Fitting a nanobody to a DUF1934 protein

A tyrosine flanked by leucines marked one side of the binding site on this target, a DUF1934 domain-containing protein from Bacillota. The starting nanobody rested its CDR3 loop there, while CDR1 and CDR2 faced a mix of hydrophobic and acidic residues.

Target sequence: MEGNVKVHVESRTRLPDMEDVLHFRGSGTLERTPSGWQLRYQARSDEDGSLMTSELWLEDCGCVTLRSGNSYRMRLDPAAPTALHLPTEEGVLALDVAAHELLWELEQEEQGHITLDYSLHMGQTPVSALTVRLELYQE

Starting nanobody: EVQLVESGGGLVQPGGSLRLSCAASGGTSSNTFIGWFRQAPGKEREFVAAINPSKGNAAYADSVKGRFTISADNSKNTAYLQMNSLKPEDTAVYYCAKFSDGVFYDWGQGTLVTVSS

Predicted starting complex, target first:
Amino acid sequence: MEGNVKVHVESRTRLPDMEDVLHFRGSGTLERTPSGWQLRYQARSDEDGSLMTSELWLEDCGCVTLRSGNSYRMRLDPAAPTALHLPTEEGVLALDVAAHELLWELEQEEQGHITLDYSLHMGQTPVSALTVRLELYQE
Amino acid sequence: EVQLVESGGGLVQPGGSLRLSCAASGGTSSNTFIGWFRQAPGKEREFVAAINPSKGNAAYADSVKGRFTISADNSKNTAYLQMNSLKPEDTAVYYCAKFSDGVFYDWGQGTLVTVSS
């Protein structure tokens, strides 16, 4: 599927003794590229209407790059941990990103699925784990 | 530009209490958590507690459950960490962090908590 899409996003965040689930709905564009897929979308939280702007590059090799607005850019690689660098007043803070399962089915005409399962660590210390599911519908 | 301002650290005896504050000048939304981490000398920074200010749900590290309580005041965009029954092992620099989508996006400068007799 290519072109204008409706997007439903379910984001599950797991902390040591809690799971939180957020739902977003919006729209964007899905493009096939020579090396995979690119999704650009905007969505609003079902709970308070807050806007999220996001971009995903889904590579045929299995890697994903995620850009969240102007806040951060993160690479997900199922073969090896990657680094996310965050500026702070004390310098640059590094988080290790461990990708667990990155799957997508986008060849169908009417509906597409993306699942990103990954966790963030500060050194060896786990910080959070995330499962992000996107459902795409051709407009 | 400045996102998080911490306060409330200090010196306290074992068994005592302190309350830390984290003021978030940029506001929060339903996908925002405010959390506390701490770093003791010679150790890695570790998770202490987090709250979603919009939902009120909170998480705690096992080492602080029953002793620490995180709360939020949405009218002030401030999260609080009430630390009771403090132990020498709680001595650390405490950092506030604000995150969306499970990524800690902004960090404070830290406030020192010393628990010593």

All structures and outcomes here were computed, with each edit judged from a predicted interface and nothing measured. Nanobody numbering is sequential along the chain. Each candidate was made from, and compared with, the best design so far, called the reference.

Candidate 1. With Asn52→Arg/Gly102→Phe in the binder, predicted affinity rose sharply. In CDR2, Asn52 had hydrogen-bonded to target Asp20; arginine made a salt bridge with it and reached target Leu22. In CDR3, Gly102 had offered only a backbone bond to target Ser128. Phenylalanine bonded through its backbone to target Tyr118 instead and packed against Val9, Ser11, Phe24, Met52 and Val132. Pairing charges and burying a ring were both plausible gains, though neither was tested alone. This became the reference.

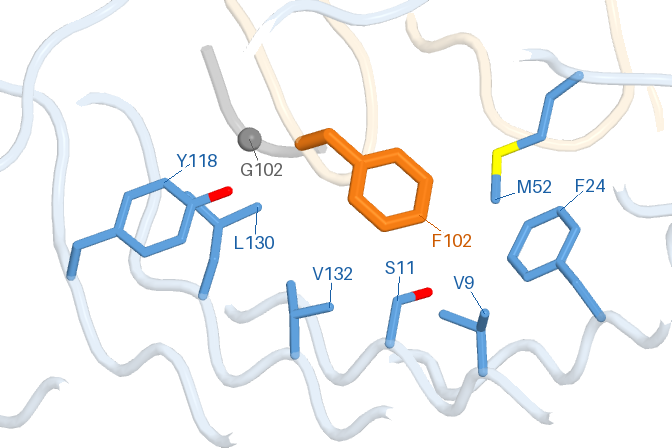
Gly102→Phe near target Phe24, Met52, Tyr118 and Val132, with the old binder laid onto the new pose, the old residue gray, the new orange and the target blue. Dashes in these pictures mark polar contacts in a single prediction; the text follows the consensus of the predictions, so the two can differ.

Candidate 2. Given Phe33→Met, predicted binding rose. Both side chains at this CDR1 position packed against target Thr13, Leu15 and Met18, so the contact partners did not explain the gain. Flexible methionine may have fitted the patch more comfortably than a rigid ring. The edit was carried forward.

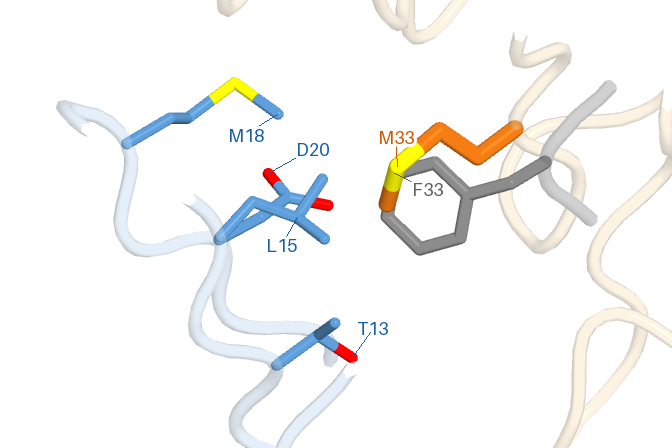
Phe33→Met beside target Thr13, Leu15, Met18 and Asp20.

Candidate 3. Introducing Ser30→Asn/Met33→Glu gave far looser predicted binding, and the complex could not be modelled with confidence. In CDR1, Ser30 had hydrogen-bonded to target Ser45, Asp48 and Ser50, and Met33 had covered the patch around target Leu15. Glutamate would put a charge on that greasy surface, near acidic Asp20, but the two edits could not be separated. The reference stood.

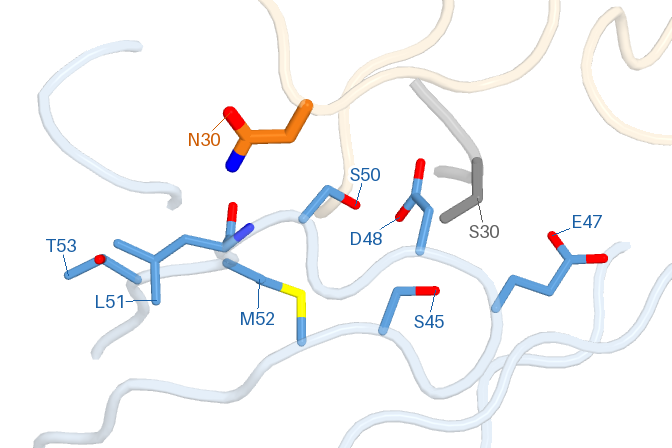
Ser30→Asn laid onto the earlier design's pose, near target Ser45, Glu47, Asp48 and Ser50.

Candidate 4. For predicted binding, Phe102→Tyr/Val103→Tyr was strongly detrimental. In the reference, Phe102 sat among target Met52, Ser54, Leu66, Ser68 and Val132, and Val103 against Tyr72, Met74, Leu84 and Leu120. Both made backbone bonds to target Tyr72. Tyr102 only grazed its neighbours, while Tyr103 met target Ser68 and Tyr72 but left the other packing partners. These largely hydrophobic spaces probably could not take the combined bulk and hydroxyl groups. Neither edit was kept.

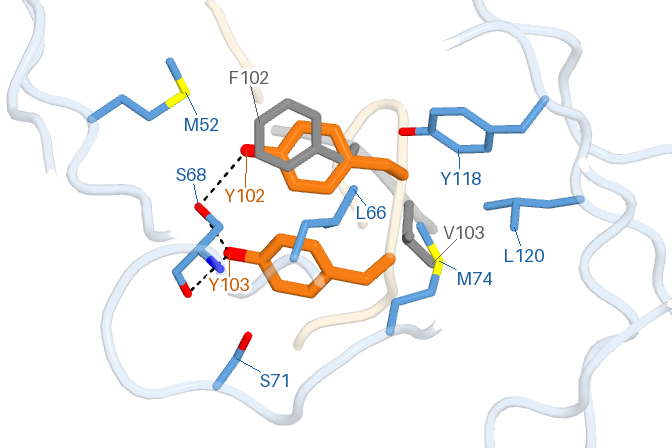
Phe102→Tyr/Val103→Tyr among target Met52, Leu66, Ser68, Met74, Tyr118 and Leu120.

Candidate 5. Tyr105→Phe made for a likely poorer binder than the reference, by prediction. This CDR3 tyrosine had packed on target Tyr72 and Leu86; phenylalanine kept Leu86 but traded Tyr72 for Leu95. Framework Glu44 also lost its bonds to the backbone of target Gln124 and Thr125. The hydroxyl may have helped orient the ring, though it had no identified hydrogen bond. Tyrosine stayed.

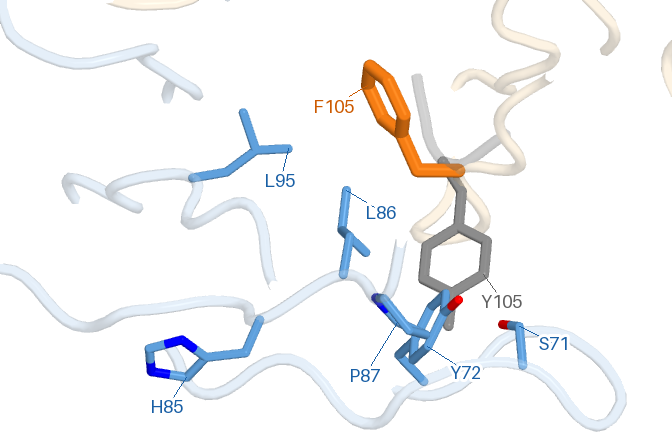
Tyr105→Phe near target Tyr72, Leu86, Pro87 and Leu95.

Candidate 6. The modelled grip of the Ser54→Leu/Phe99→His variant tightened. In CDR2, Ser54 had hydrogen-bonded to target Glu47, whereas leucine merely brushed Asp48. In CDR3, Phe99 had packed on target Leu130, whereas histidine only skimmed it and Thr13. Those thinner contacts did not explain the result. Binder Phe104 gained packing on target Val127, and Tyr105 on Leu84, so CDR3 may have settled better. The pair became the new reference.

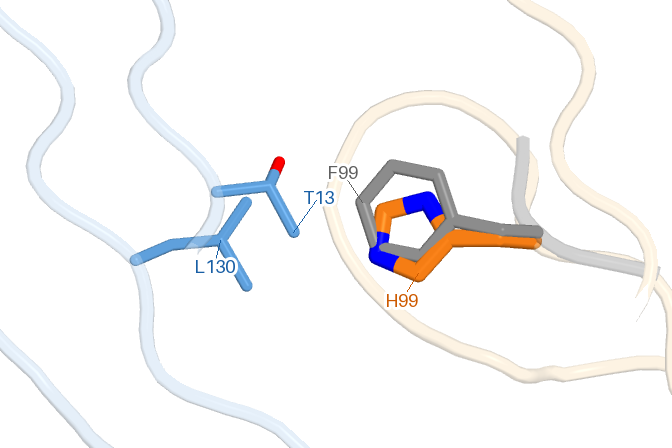
Phe99→His near target Thr13 and Leu130.

Candidate 7. When Thr32→Gly went into the binder, predicted affinity fell. Thr32 had no consistent target contact, and glycine came only faintly against target Asp20 and Leu22. Nearby, binder Ser30 lost its bond to target Ser45, and Asn31 left Phe24 for Asp48 and Ser50. Threonine probably helped shape CDR1, a job that flexible glycine does poorly. The edit was dropped.

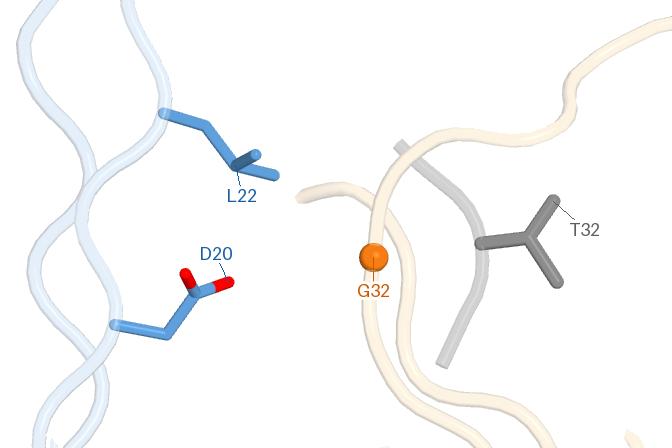
Thr32→Gly near target Asp20 and Leu22.

Candidate 8. Predicted binding, given Tyr105→Pro, dropped steeply. Tyrosine had by now spanned target Tyr72, Leu84, Leu86 and Pro87, and proline reached only Tyr72. Binder Ser100 lost its backbone bond to that residue, and Glu44 let go of target Thr125. Removing the broad ring and constraining the backbone probably unsettled CDR3, despite new framework contacts with target Glu90. The reference was unchanged.

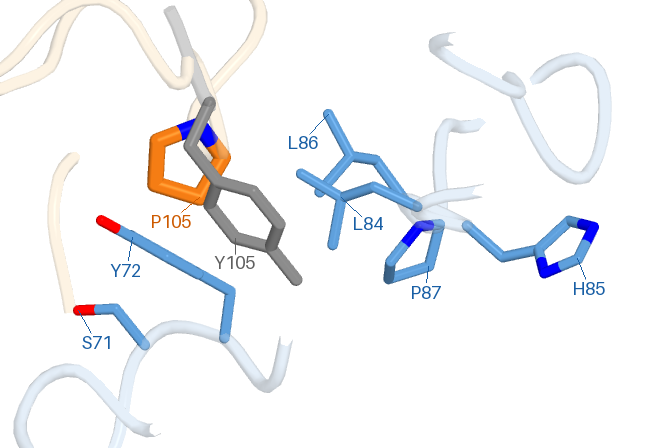
Tyr105→Pro near target Tyr72, Leu84, Leu86 and Pro87.

Candidate 9. On introducing Ala58→Thr/Val103→Ile, we saw steady predicted binding. At CDR2 position 58, either residue hardly met target Asp17 and Met18. Ile103 kept valine's packing on target Tyr72, Met74 and Leu120, but lost Leu84 and the backbone bond to Tyr72. Similar hydrophobic coverage may explain the similar result. Neither edit was adopted.

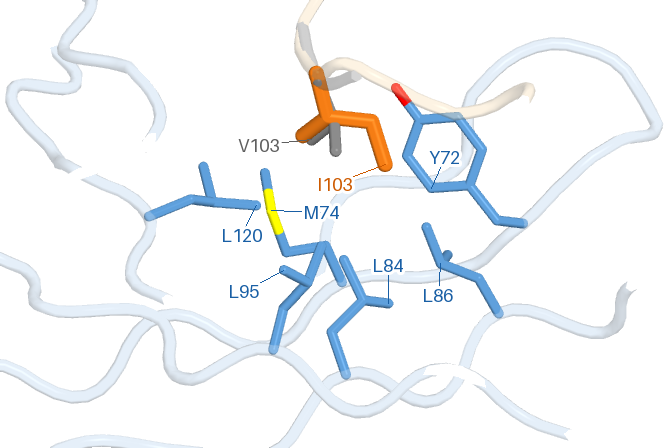
Val103→Ile among target Tyr72, Met74, Leu84 and Leu120.

Candidate 10. For predicted binding, Val103→Ile alone was neutral. Isoleucine again held target Tyr72, Met74 and Leu120, this time exchanging Leu84 for Leu86. Backbone bonds from binder positions 100, 102 and 103 to target Tyr72 disappeared without an evident net cost. The space seemed to tolerate an extra carbon without rewarding it, and valine remained.

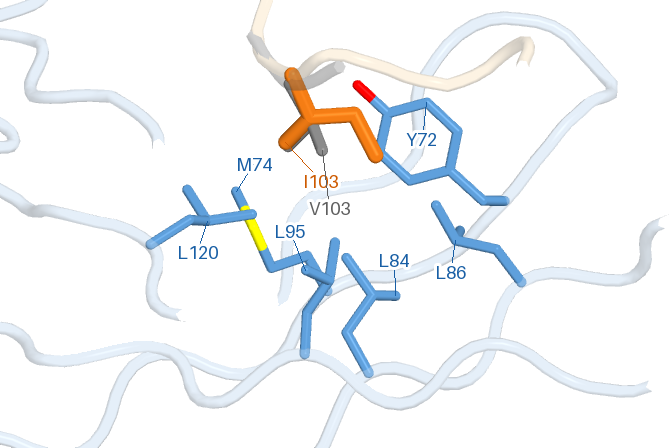
Val103→Ile near target Tyr72, Met74, Leu86 and Leu120.

Candidate 11. Ser100→Asp/Asp101→Gly was predicted to be about on par with the reference. In CDR3, Asp100 replaced serine's backbone bond to target Tyr72 with another hydrogen bond and some packing. Gly101 gave up aspartate's contacts with target Met52 and Ser68, but bonded through its backbone to Ser11. The exchanges may have roughly cancelled, and the pair was set aside.

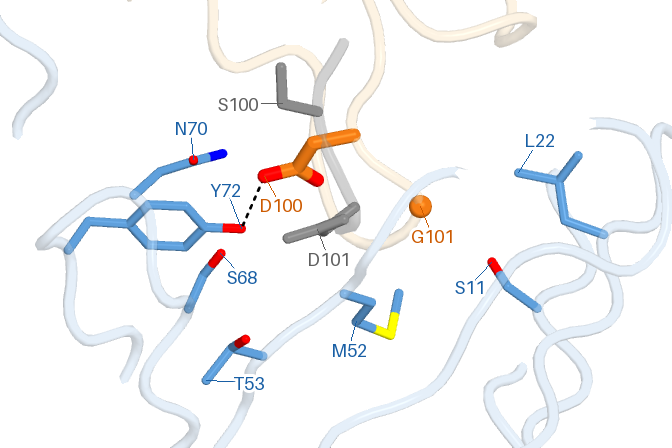
Ser100→Asp/Asp101→Gly near target Ser11, Met52, Ser68 and Tyr72.

Candidate 12. The modelled grip of the Ser100→Asp/Tyr105→Pro variant loosened greatly. Where serine had made a backbone bond to target Tyr72, Asp100 hydrogen-bonded to both Ser68 and Tyr72. Pro105, however, again abandoned target Leu84, Leu86 and Pro87. Proline alone had caused a large predicted loss, so it was the likely cause here, and aspartate did not rescue it. The reference held.

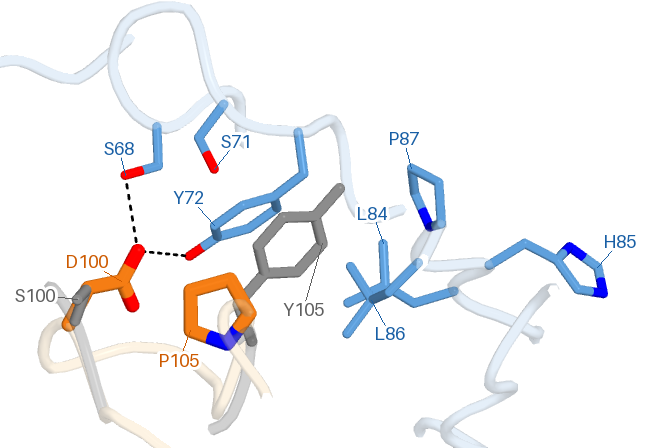
Ser100→Asp/Tyr105→Pro near target Ser68, Tyr72, Leu84, Leu86 and Pro87.

Candidate 13. With Thr32→Gly/Met33→Ile in the binder, predicted affinity fell. Ile33 kept methionine's contacts with target Leu15 and Met18 and added Thr13 and Asp20. Gly32 only grazed target Leu22, and binder Ser30 again lost Ser45. The result resembled that of glycine alone, suggesting that the extra packing could not make up for a looser CDR1. Both edits were discarded.

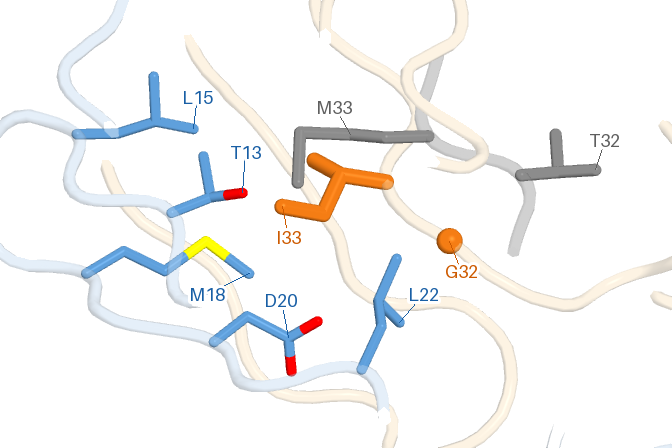
Thr32→Gly/Met33→Ile near target Thr13, Leu15, Met18, Asp20 and Leu22.

Candidate 14. Given Ser29→Ile/Asn31→Ser, predicted binding stayed level. Ser29 had only brushed target Asp48 and Ser50, and isoleucine found no lasting partner. Position 31 moved from packing on target Phe24 to hydrogen-bonding with Asp48. Binder Ser30 lost Ser45 here too, so that bond did not appear essential. This stretch of CDR1 seemed able to swap polar contacts, but the reference stayed.

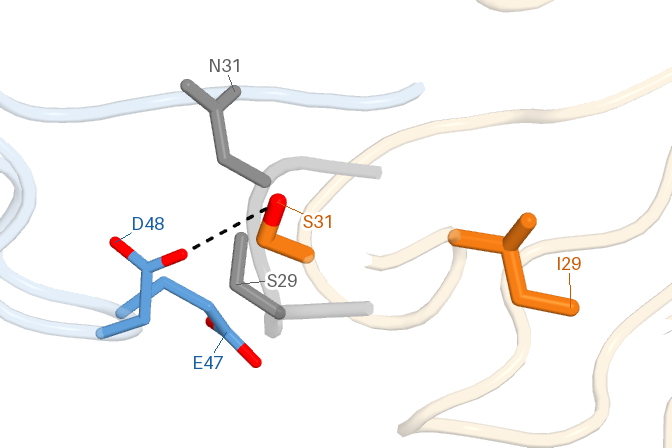
Ser29→Ile/Asn31→Ser near target Glu47 and Asp48, with the old binder laid onto the new pose.

Candidate 15. Introducing Phe104→Leu gave much looser predicted binding. The CDR3 phenylalanine had lain against target Val127 and Ser128, while leucine kept only Val127. Binder Glu44 also lost target Thr125, and Arg52 lost Leu22. A flat ring may have braced the nanobody against this strand in a way that a smaller, branched side chain could not. The edit was not kept.

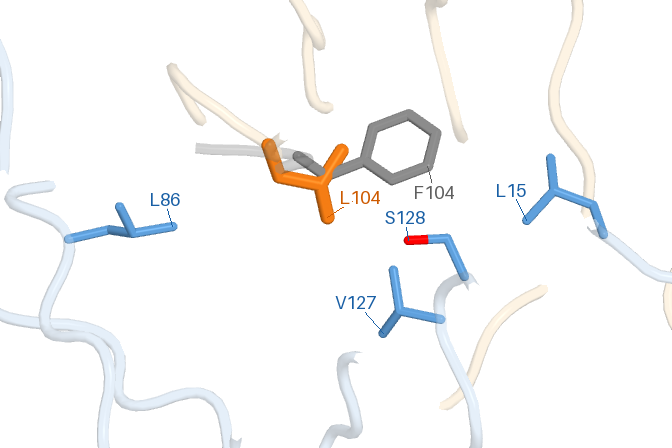
Phe104→Leu near target Leu15, Leu86, Val127 and Ser128.

The best design overall was candidate 6, carrying Phe33→Met/Asn52→Arg/Ser54→Leu/Phe99→His/Gly102→Phe. It had a confidently modelled interface and was predicted to bind far better than the start.

Final nanobody: EVQLVESGGGLVQPGGSLRLSCAASGGTSSNTMIGWFRQAPGKEREFVAAIRPLKGNAAYADSVKGRFTISADNSKNTAYLQMNSLKPEDTAVYYCAKHSDFVFYDWGQGTLVTVSS

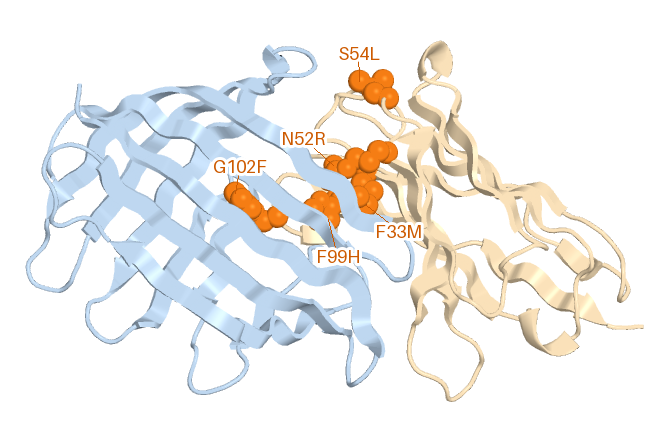
The whole final complex, with the target pale blue, the binder pale orange and the side chains that differ from the start as orange spheres.

For this target, the predictions favored a hydrophobic run in CDR3. That meant Phe102 by target Met52, Leu66 and Val132, valine or isoleucine at 103 against Tyr72 and Leu120, Phe104 on Val127 and Ser128, and Tyr105 across Tyr72 and Leu86. Elsewhere they favored Met33 on target Leu15 and Met18, threonine at 32, and Arg52 alongside Lys55 to meet target Asp20. Arg52 and Phe102 earned their place only as a pair, as did Leu54 and His99. Framework Glu44 bonded to target Thr125 in the best design and lost that hold in several poorer ones.

Binder positions 29, 31, 58, 100 and 101 tolerated the combinations tried. The predictions argued against glycine at 32, leucine at 104, phenylalanine and especially proline at 105, paired tyrosines at 102 and 103, and Asn30 together with Glu33.